Mutations of an antibody Fv against a Bacteroidota Crp/Fnr family transcriptional regulator

Target sequence: MIKSEGSATGADIDQLCALFDRFHPTGKLVRQHLARHVELLSVPKGSLLLRSGTLCTHIYFIKSGLLRGFITEGERDITTWFTVEGEIVAAISSFILQKPTIENIQAVEDCTLLAIAYKDLDELYLKYPSFNITGRKIAELYYTLAENRSFIIRLQKAENKYALFLQHYGHLANRVSQKNIASFLGIATETLSRVRRKASGR

Starting Fv, each chain numbered sequentially (H: heavy, L: light; target residues unprefixed): VH: QVQLQESGPGLVKPSETLSLTCAVSGYPIKLLDLLGWIRQPPGKGLEWIGSIIAFDSTYYNPSLKSRVTISVDTSKNQFSLKLSSVTAADTAVYYCAGDTNFSSEFVNWGQGTLVTVSS VL: QSVLTQPPSVSAAPGQKVTISCSGSSSNSGDYSVSWYQQLPGTAPKKLIYDDSKRPSGIPDRFSGSKSGTSATLGITGLQTGDEADYYCGTVDDDLTVVFGGGTKLEIK

Predicted complex (target, then binder):
Amino acid sequence: MIKSEGSATGADIDQLCALFDRFHPTGKLVRQHLARHVELLSVPKGSLLLRSGTLCTHIYFIKSGLLRGFITEGERDITTWFTVEGEIVAAISSFILQKPTIENIQAVEDCTLLAIAYKDLDELYLKYPSFNITGRKIAELYYTLAENRSFIIRLQKAENKYALFLQHYGHLANRVSQKNIASFLGIATETLSRVRRKASGR
Amino acid sequence: QVQLQESGPGLVKPSETLSLTCAVSGYPIKLLDLLGWIRQPPGKGLEWIGSIIAFDSTYYNPSLKSRVTISVDTSKNQFSLKLSSVTAADTAVYYCAGDTNFSSEFVNWGQGTLVTVSS
Amino acid sequence: QSVLTQPPSVSAAPGQKVTISCSGSSSNSGDYSVSWYQQLPGTAPKKLIYDDSKRPSGIPDRFSGSKSGTSATLGITGLQTGDEADYYCGTVDDDLTVVFGGGTKLEIK
């Protein structure tokens, strides 16, 4: 059961600002706005943070845990992405366009998230022009990451898919199921097992 | 519990390239980790050399930018420093440092390693 | 080119209080968070203060930080002989360039 824990703590806001500072130094007024509007959420393992057909009203920062995105095609569960601590996550087209998503977002582990609503984030962009530098650089980074996922999916050889997966996702590979990795790569779980053994020389 | 440890030659000849590696243990390097190098000449203060934001960007001290390269090797869970065309002025204790949990910059430090530039 | 200016040294007796100043500009310490680091002889720096005034876990409350305008101050009360060290302020500027002050040597006499 997803639970709002109330307003984010000062330490939580420090952590979020540390992320933003990777892109452009965060001013005091932006920090104060975040402190007023950012909420803390707990999401139990297995719970859906977002269901297909609903509106993505918030963007999230992962304090702890691991989330996956997936879509369904009939009865098939197709994993589209993984995210971990220190990352920003949303069903991005739904969040930006404010239209219902085709994605589900699921906690693969128990998660603690910081959340900000669309309009409170939009207010930051309107009131604090330098924060648009942060927003632009974040968007550019995640655009390039989405492009890399497209490349992984389009490769024909499973060995090449797995090698590129480890390059980008090696830090979380032991935290997700082989079923979900195989789904993400668009290969059968048996194929993934064979490729993993060959890559390890086992 | 993240630990950082510098390694590399303690003696480098003038005009050669200083090359150091920082091993990161207890934590796999991931997107947007801050990893950097800071040096301290004997008896002097701290000088930032540069930082890499993992999988995103690299920033260098303008005074060193033309001679410096910082890179990450995720397969070895390490990041490195190369400083070319060294002189005696590059003699210093070299520290690797960073922030891997978004707490504050340079919260984690290695022990430091002395590199002497001498003929 | 950002500069943080610290006094080269300060001294005080055990049990006393000392302050160490760090002067910057609107493009660094004025707009952005200041950190303080302690460097004991022969050791790596250790973060004492972040975000102008906050202490990491394990740092005693006799260490304090404050900032007014572009000037930051580290305060140390109840001085102990083990506090004899070099102290550095640090910040970032608009270009993510990291700037350290020149350092202040604290002598306990």

Every structure and effect described here came from computational prediction rather than measurement.

The first mutant changed H: asparagine 101 to methionine in CDR-H3, where the asparagine's backbone had hydrogen-bonded to Gln15. The variant was expected to fall short of the incumbent, the starting design, in binding the target. Methionine only grazed Gln15, so the longer, nonpolar side chain may have shifted the backbone away from its partner.

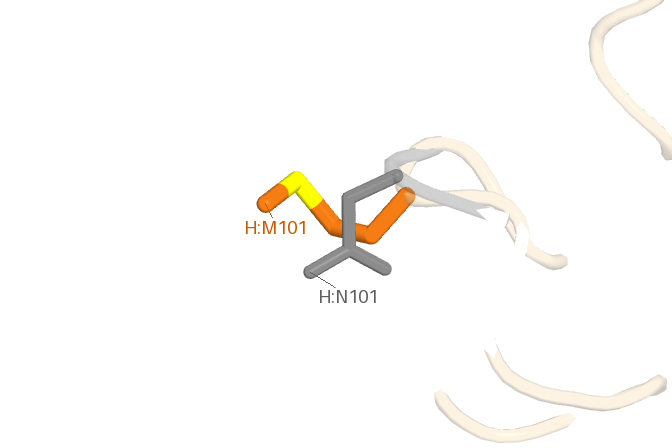
H: asparagine 101 to methionine, old side chain gray and new orange, with no target residue (blue in the close-ups) near enough to draw. Throughout, dashed lines are the polar contacts of just the one model drawn; a bond that most other predictions lack is treated as absent in the text.

Next came H: phenylalanine 55 to alanine in CDR-H2, removing a ring that brushed Leu141 and Gln167. The prediction was far worse binding. Alanine packed on Leu141 and H:Lys30 traded a hydrogen bond to Glu85 for a salt bridge, but H:Leu31 lost Leu141 and H:Leu32 lost Phe23. The ring may have been supporting the neighboring CDR-H1.

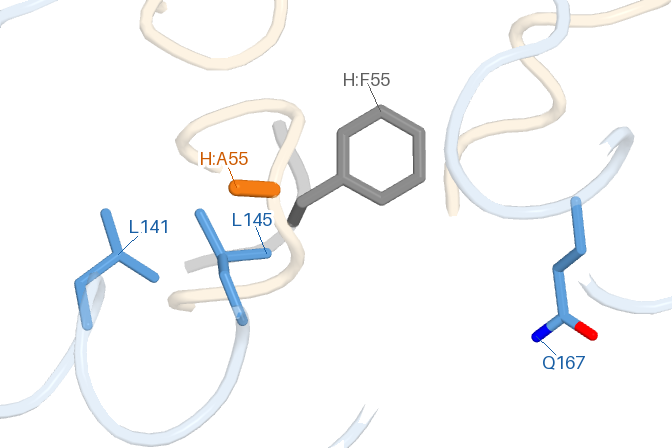
H: phenylalanine 55 to alanine, with Leu141, Leu145 and Gln167.

Changing H: leucine 34 to alanine shortened a CDR-H1 side chain that lay against Arg22. With it, the binder was predicted to grip the target far less well. No reliable pose emerged, though a lost support for the arginine's long side chain was a plausible cause.

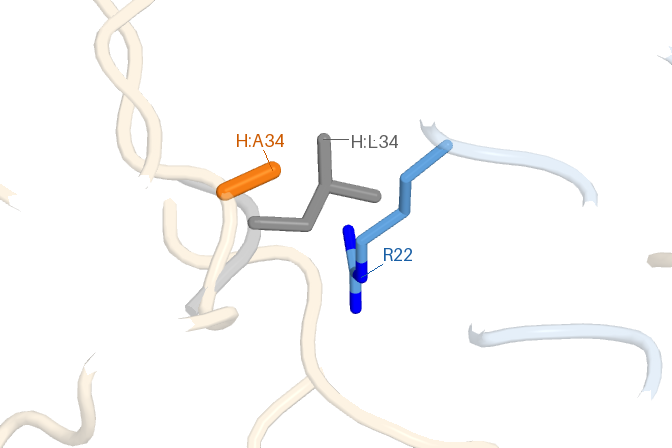
H: leucine 34 to alanine, with Arg22.

In CDR-L3, L: valine 92 to phenylalanine enlarged a residue at the edge of contact with Pro25. Introducing it sharply lowered the predicted affinity. The complex could not be modelled with confidence; perhaps the ring did not fit.

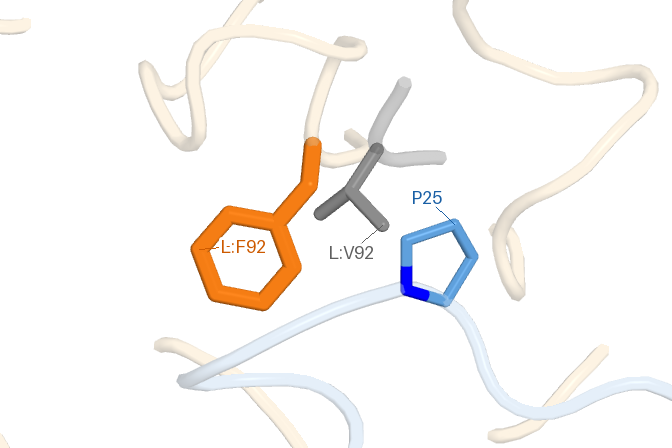
L: valine 92 to phenylalanine, with Pro25.

The mutation H: serine 57 to leucine altered a CDR-H2 position with no stable target contact. Introduced into the incumbent, it produced a computed gain in binding and was kept. Leucine packed on Phe23, as did H:Ile53, while H:Ala54 took over Leu141 from H:Leu31 and H:Leu32. Covering the aromatic ring with nonpolar side chains probably helped.

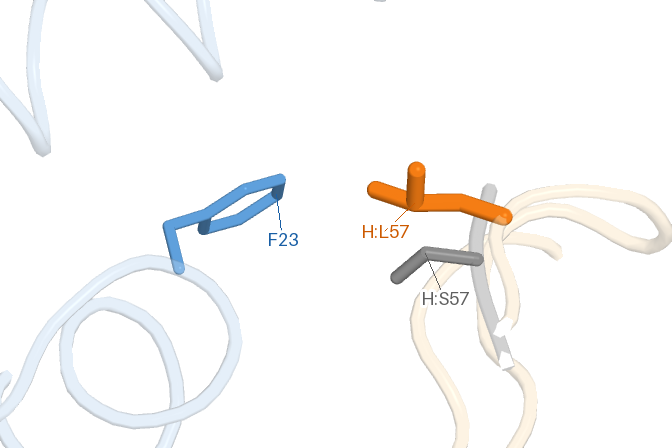
H: serine 57 to leucine, with Phe23.

The next mutant changed L: leucine 96 to arginine in CDR-L3, where leucine had rested on His24 and Pro25. Carrying it, the binder was predicted to bind better, and it became the incumbent. Arginine still packed on Pro25 and added a hydrogen bond to the backbone of Asp21, while H:Tyr59 settled against Arg22. A long donor likely suited the carbonyls exposed near the end of this target helix.

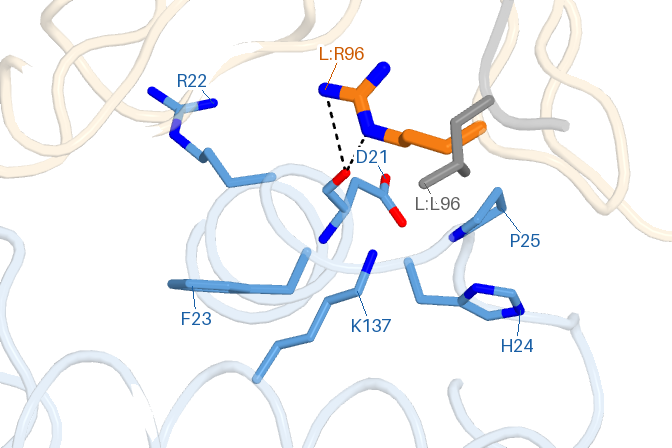
L: leucine 96 to arginine, with Asp21, Arg22, Phe23, His24, Pro25 and Lys137.

Then came H: leucine 32 to methionine in CDR-H1. Leucine had packed on Leu19 and Phe23, with a backbone hydrogen bond to Arg22. This variant was expected to surpass the incumbent and was carried forward. Methionine preserved those contacts and also reached Gly86, Glu87, Leu141 and Tyr142, suggesting that an unbranched, flexible chain filled the pocket more fully. L:Arg96 gained a hydrogen bond to the Arg22 backbone, although H:Lys30 lost its salt bridge.

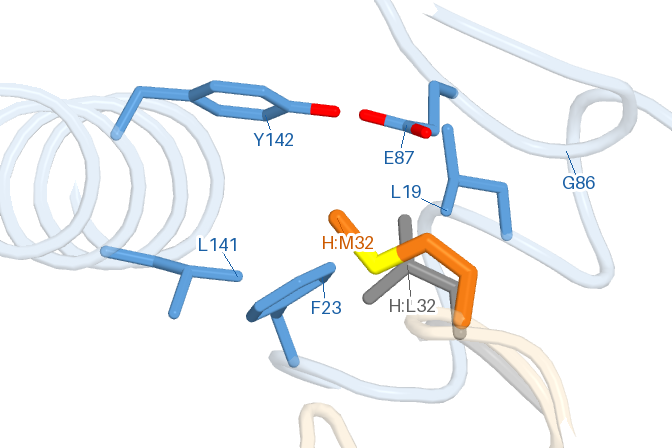
H: leucine 32 to methionine, with Leu19, Phe23, Gly86, Glu87, Leu141 and Tyr142.

Next door, H: leucine 31 to phenylalanine replaced a residue that packed on Glu87. The prediction showed no real difference, and leucine stayed. The ring added Leu141 and Leu145, but H:Met32 lost Leu141 and Tyr142, so the neighbors seemed to compete for one surface.

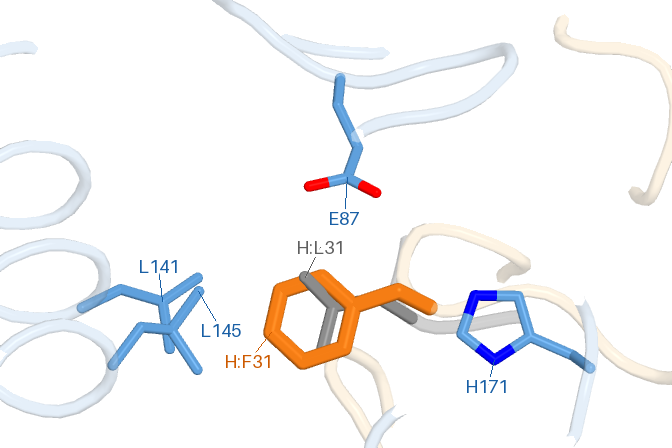
H: leucine 31 to phenylalanine, with Glu87, Leu141, Leu145 and His171.

Changing H: isoleucine 29 to valine trimmed a heavy-chain residue that only skimmed His171. With this mutation, the modelled grip on the target was far weaker. No dependable pose was found, and so faint a contact did not explain the loss. Isoleucine may have been holding CDR-H1 in shape.

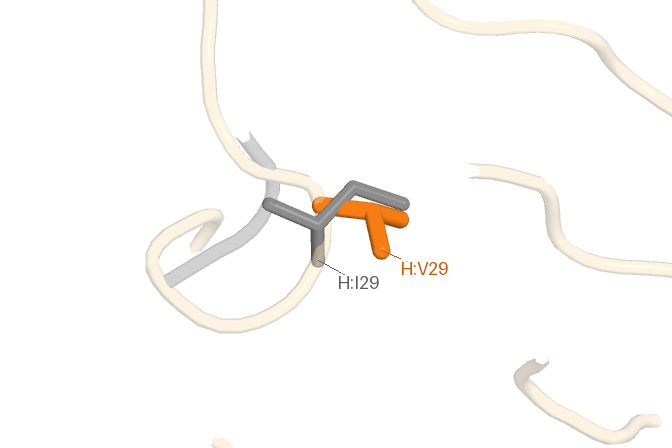
H: isoleucine 29 to valine, overlaid on the incumbent's pose, with no target residue near enough to draw.

The mutation H: leucine 34 to tyrosine revisited the side chain lying against Arg22. Introducing it lowered the predicted affinity. Tyrosine still packed there, but L:Arg96 lost its hold on Arg22 and L:Tyr50 its hydrogen bond to Asp14. Taken with the alanine mutant, this suggested a space sized for leucine.

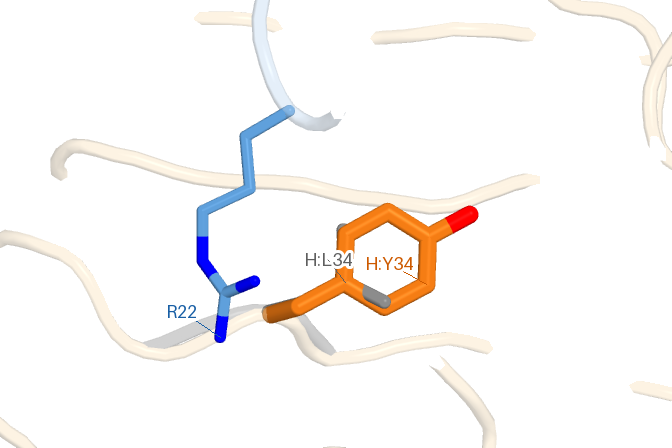
H: leucine 34 to tyrosine, with Arg22.

In CDR-H2, H: tyrosine 59 to arginine replaced a residue that packed on Arg22 and hydrogen-bonded to its backbone. It produced no net change in computed binding and was not kept. The new arginine found no lasting partner, and L:Arg96 stopped packing on Arg22 and lay near the like-charged Lys137. The contacts did not explain why these losses were tolerated.

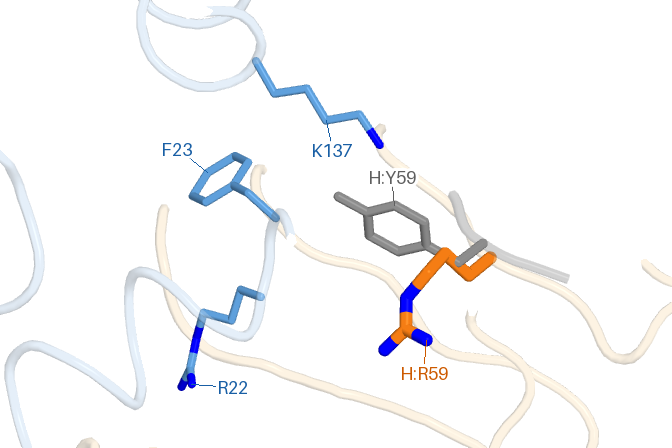
H: tyrosine 59 to arginine, with Arg22, Phe23 and Lys137.

The following mutant changed L: valine 92 to aspartate, at a position that by then packed on Pro25. Carrying it, the binder was predicted to bind like the incumbent, so valine stayed. Aspartate kept the Pro25 contact, though H:Tyr59 no longer packed on Arg22. Given the earlier phenylalanine result, size seemed to matter more here than polarity.

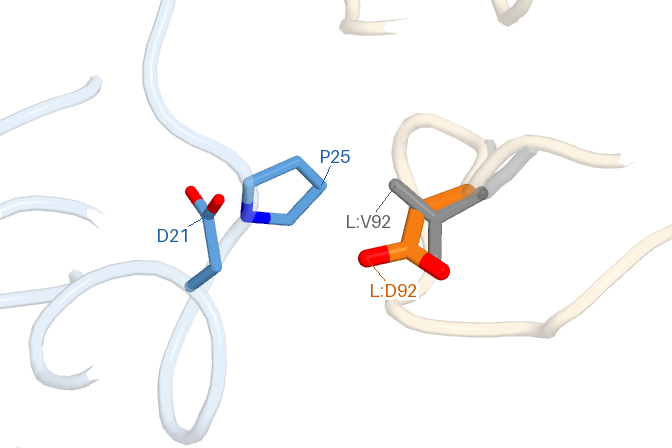
L: valine 92 to aspartate, with Asp21 and Pro25.

In CDR-L1, L: tyrosine 32 to phenylalanine removed the hydroxyl from a ring resting on Pro25. The variant was expected to outdo the incumbent in binding, and replaced it. Phenylalanine made no persistent target contact, L:Asp94 began packing on His24, and H:Tyr59 lost its packing on Arg22. The light chain may have reseated a little, but the contacts gave no clear reason for the gain.

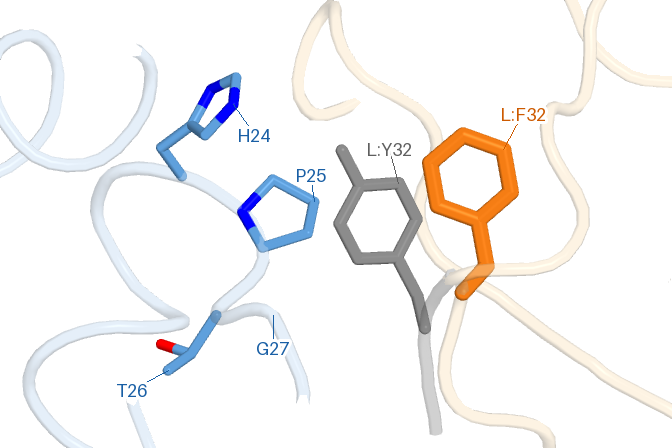
L: tyrosine 32 to phenylalanine, with His24, Pro25, Thr26 and Gly27.

The mutation H: phenylalanine 55 to alanine was then repeated, with the ring now lying against His171. This time the predicted binding was about the same, and phenylalanine stayed. Alanine again packed on Leu141, while H:Ala54 lost that contact and H:Met32 lost Phe23. The mutations kept since the first attempt may have made the ring less important, though none could be singled out.

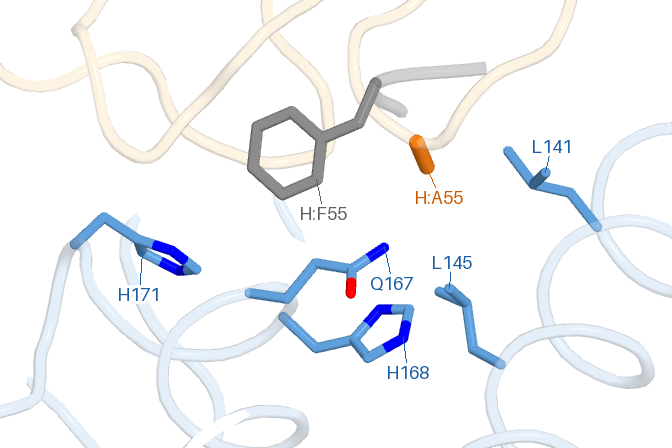
H: phenylalanine 55 to alanine, with Leu141, Leu145, Gln167, His168 and His171.

In CDR-H3, H: aspartate 99 to glutamate lengthened a residue that held Arg22 through a salt bridge and a backbone hydrogen bond. With it, the binder was predicted to grip the target less well. Both interactions survived, but L:Asp51 lost its salt bridge to Arg31 and L:Asp94 left His24. Accommodating the extra methylene probably displaced the light chain.

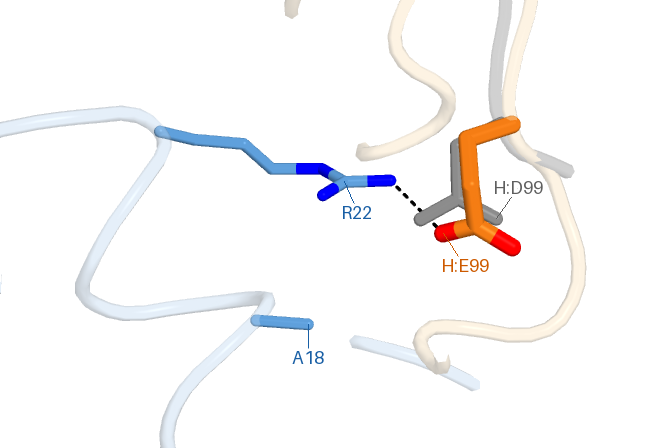
H: aspartate 99 to glutamate, with Ala18 and Arg22.

The best design overall combined H:Leu57, L:Arg96, H:Met32 and L:Phe32. It was predicted to bind far better than the start, with a confidently modelled interface.

Final design: VH: QVQLQESGPGLVKPSETLSLTCAVSGYPIKLMDLLGWIRQPPGKGLEWIGSIIAFDLTYYNPSLKSRVTISVDTSKNQFSLKLSSVTAADTAVYYCAGDTNFSSEFVNWGQGTLVTVSS VL: QSVLTQPPSVSAAPGQKVTISCSGSSSNSGDFSVSWYQQLPGTAPKKLIYDDSKRPSGIPDRFSGSKSGTSATLGITGLQTGDEADYYCGTVDDDRTVVFGGGTKLEIK

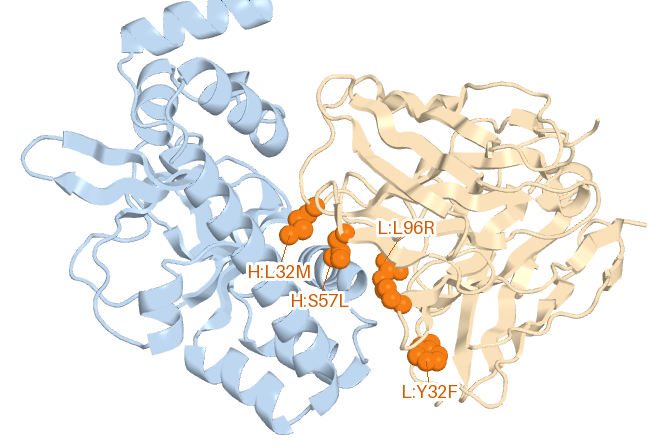
The final complex, with the target pale blue, the binder pale orange and side chains that differ from the start as orange spheres.

The predictions favored a binder built around Arg22. That meant a short acid at H:99, leucine at H:34, packing from H:Ile53 and H:Phe102, and arginine at L:96 to donate hydrogen bonds to the Asp21 and Arg22 backbone. They also favored nonpolar cover nearby, with methionine at H:32 reaching from Leu19 and Phe23 to Leu141 and Tyr142, and leucine at H:57 on Phe23. At the rim, phenylalanine was preferred to tyrosine at L:32, and a small residue suited L:92 beside Pro25. Light-chain salt bridges to Asp14, Lys28 and Arg31 completed the modelled interface, although those pairs were never mutated directly.

The predictions argued against resizing H:Leu34 or H:Asp99, placing a large ring at L:92, or putting methionine at H:101. They also called for care in trimming residues with little target contact, since shortening H:Ile29 was very costly and the price of removing H:Phe55 depended on the rest of the design.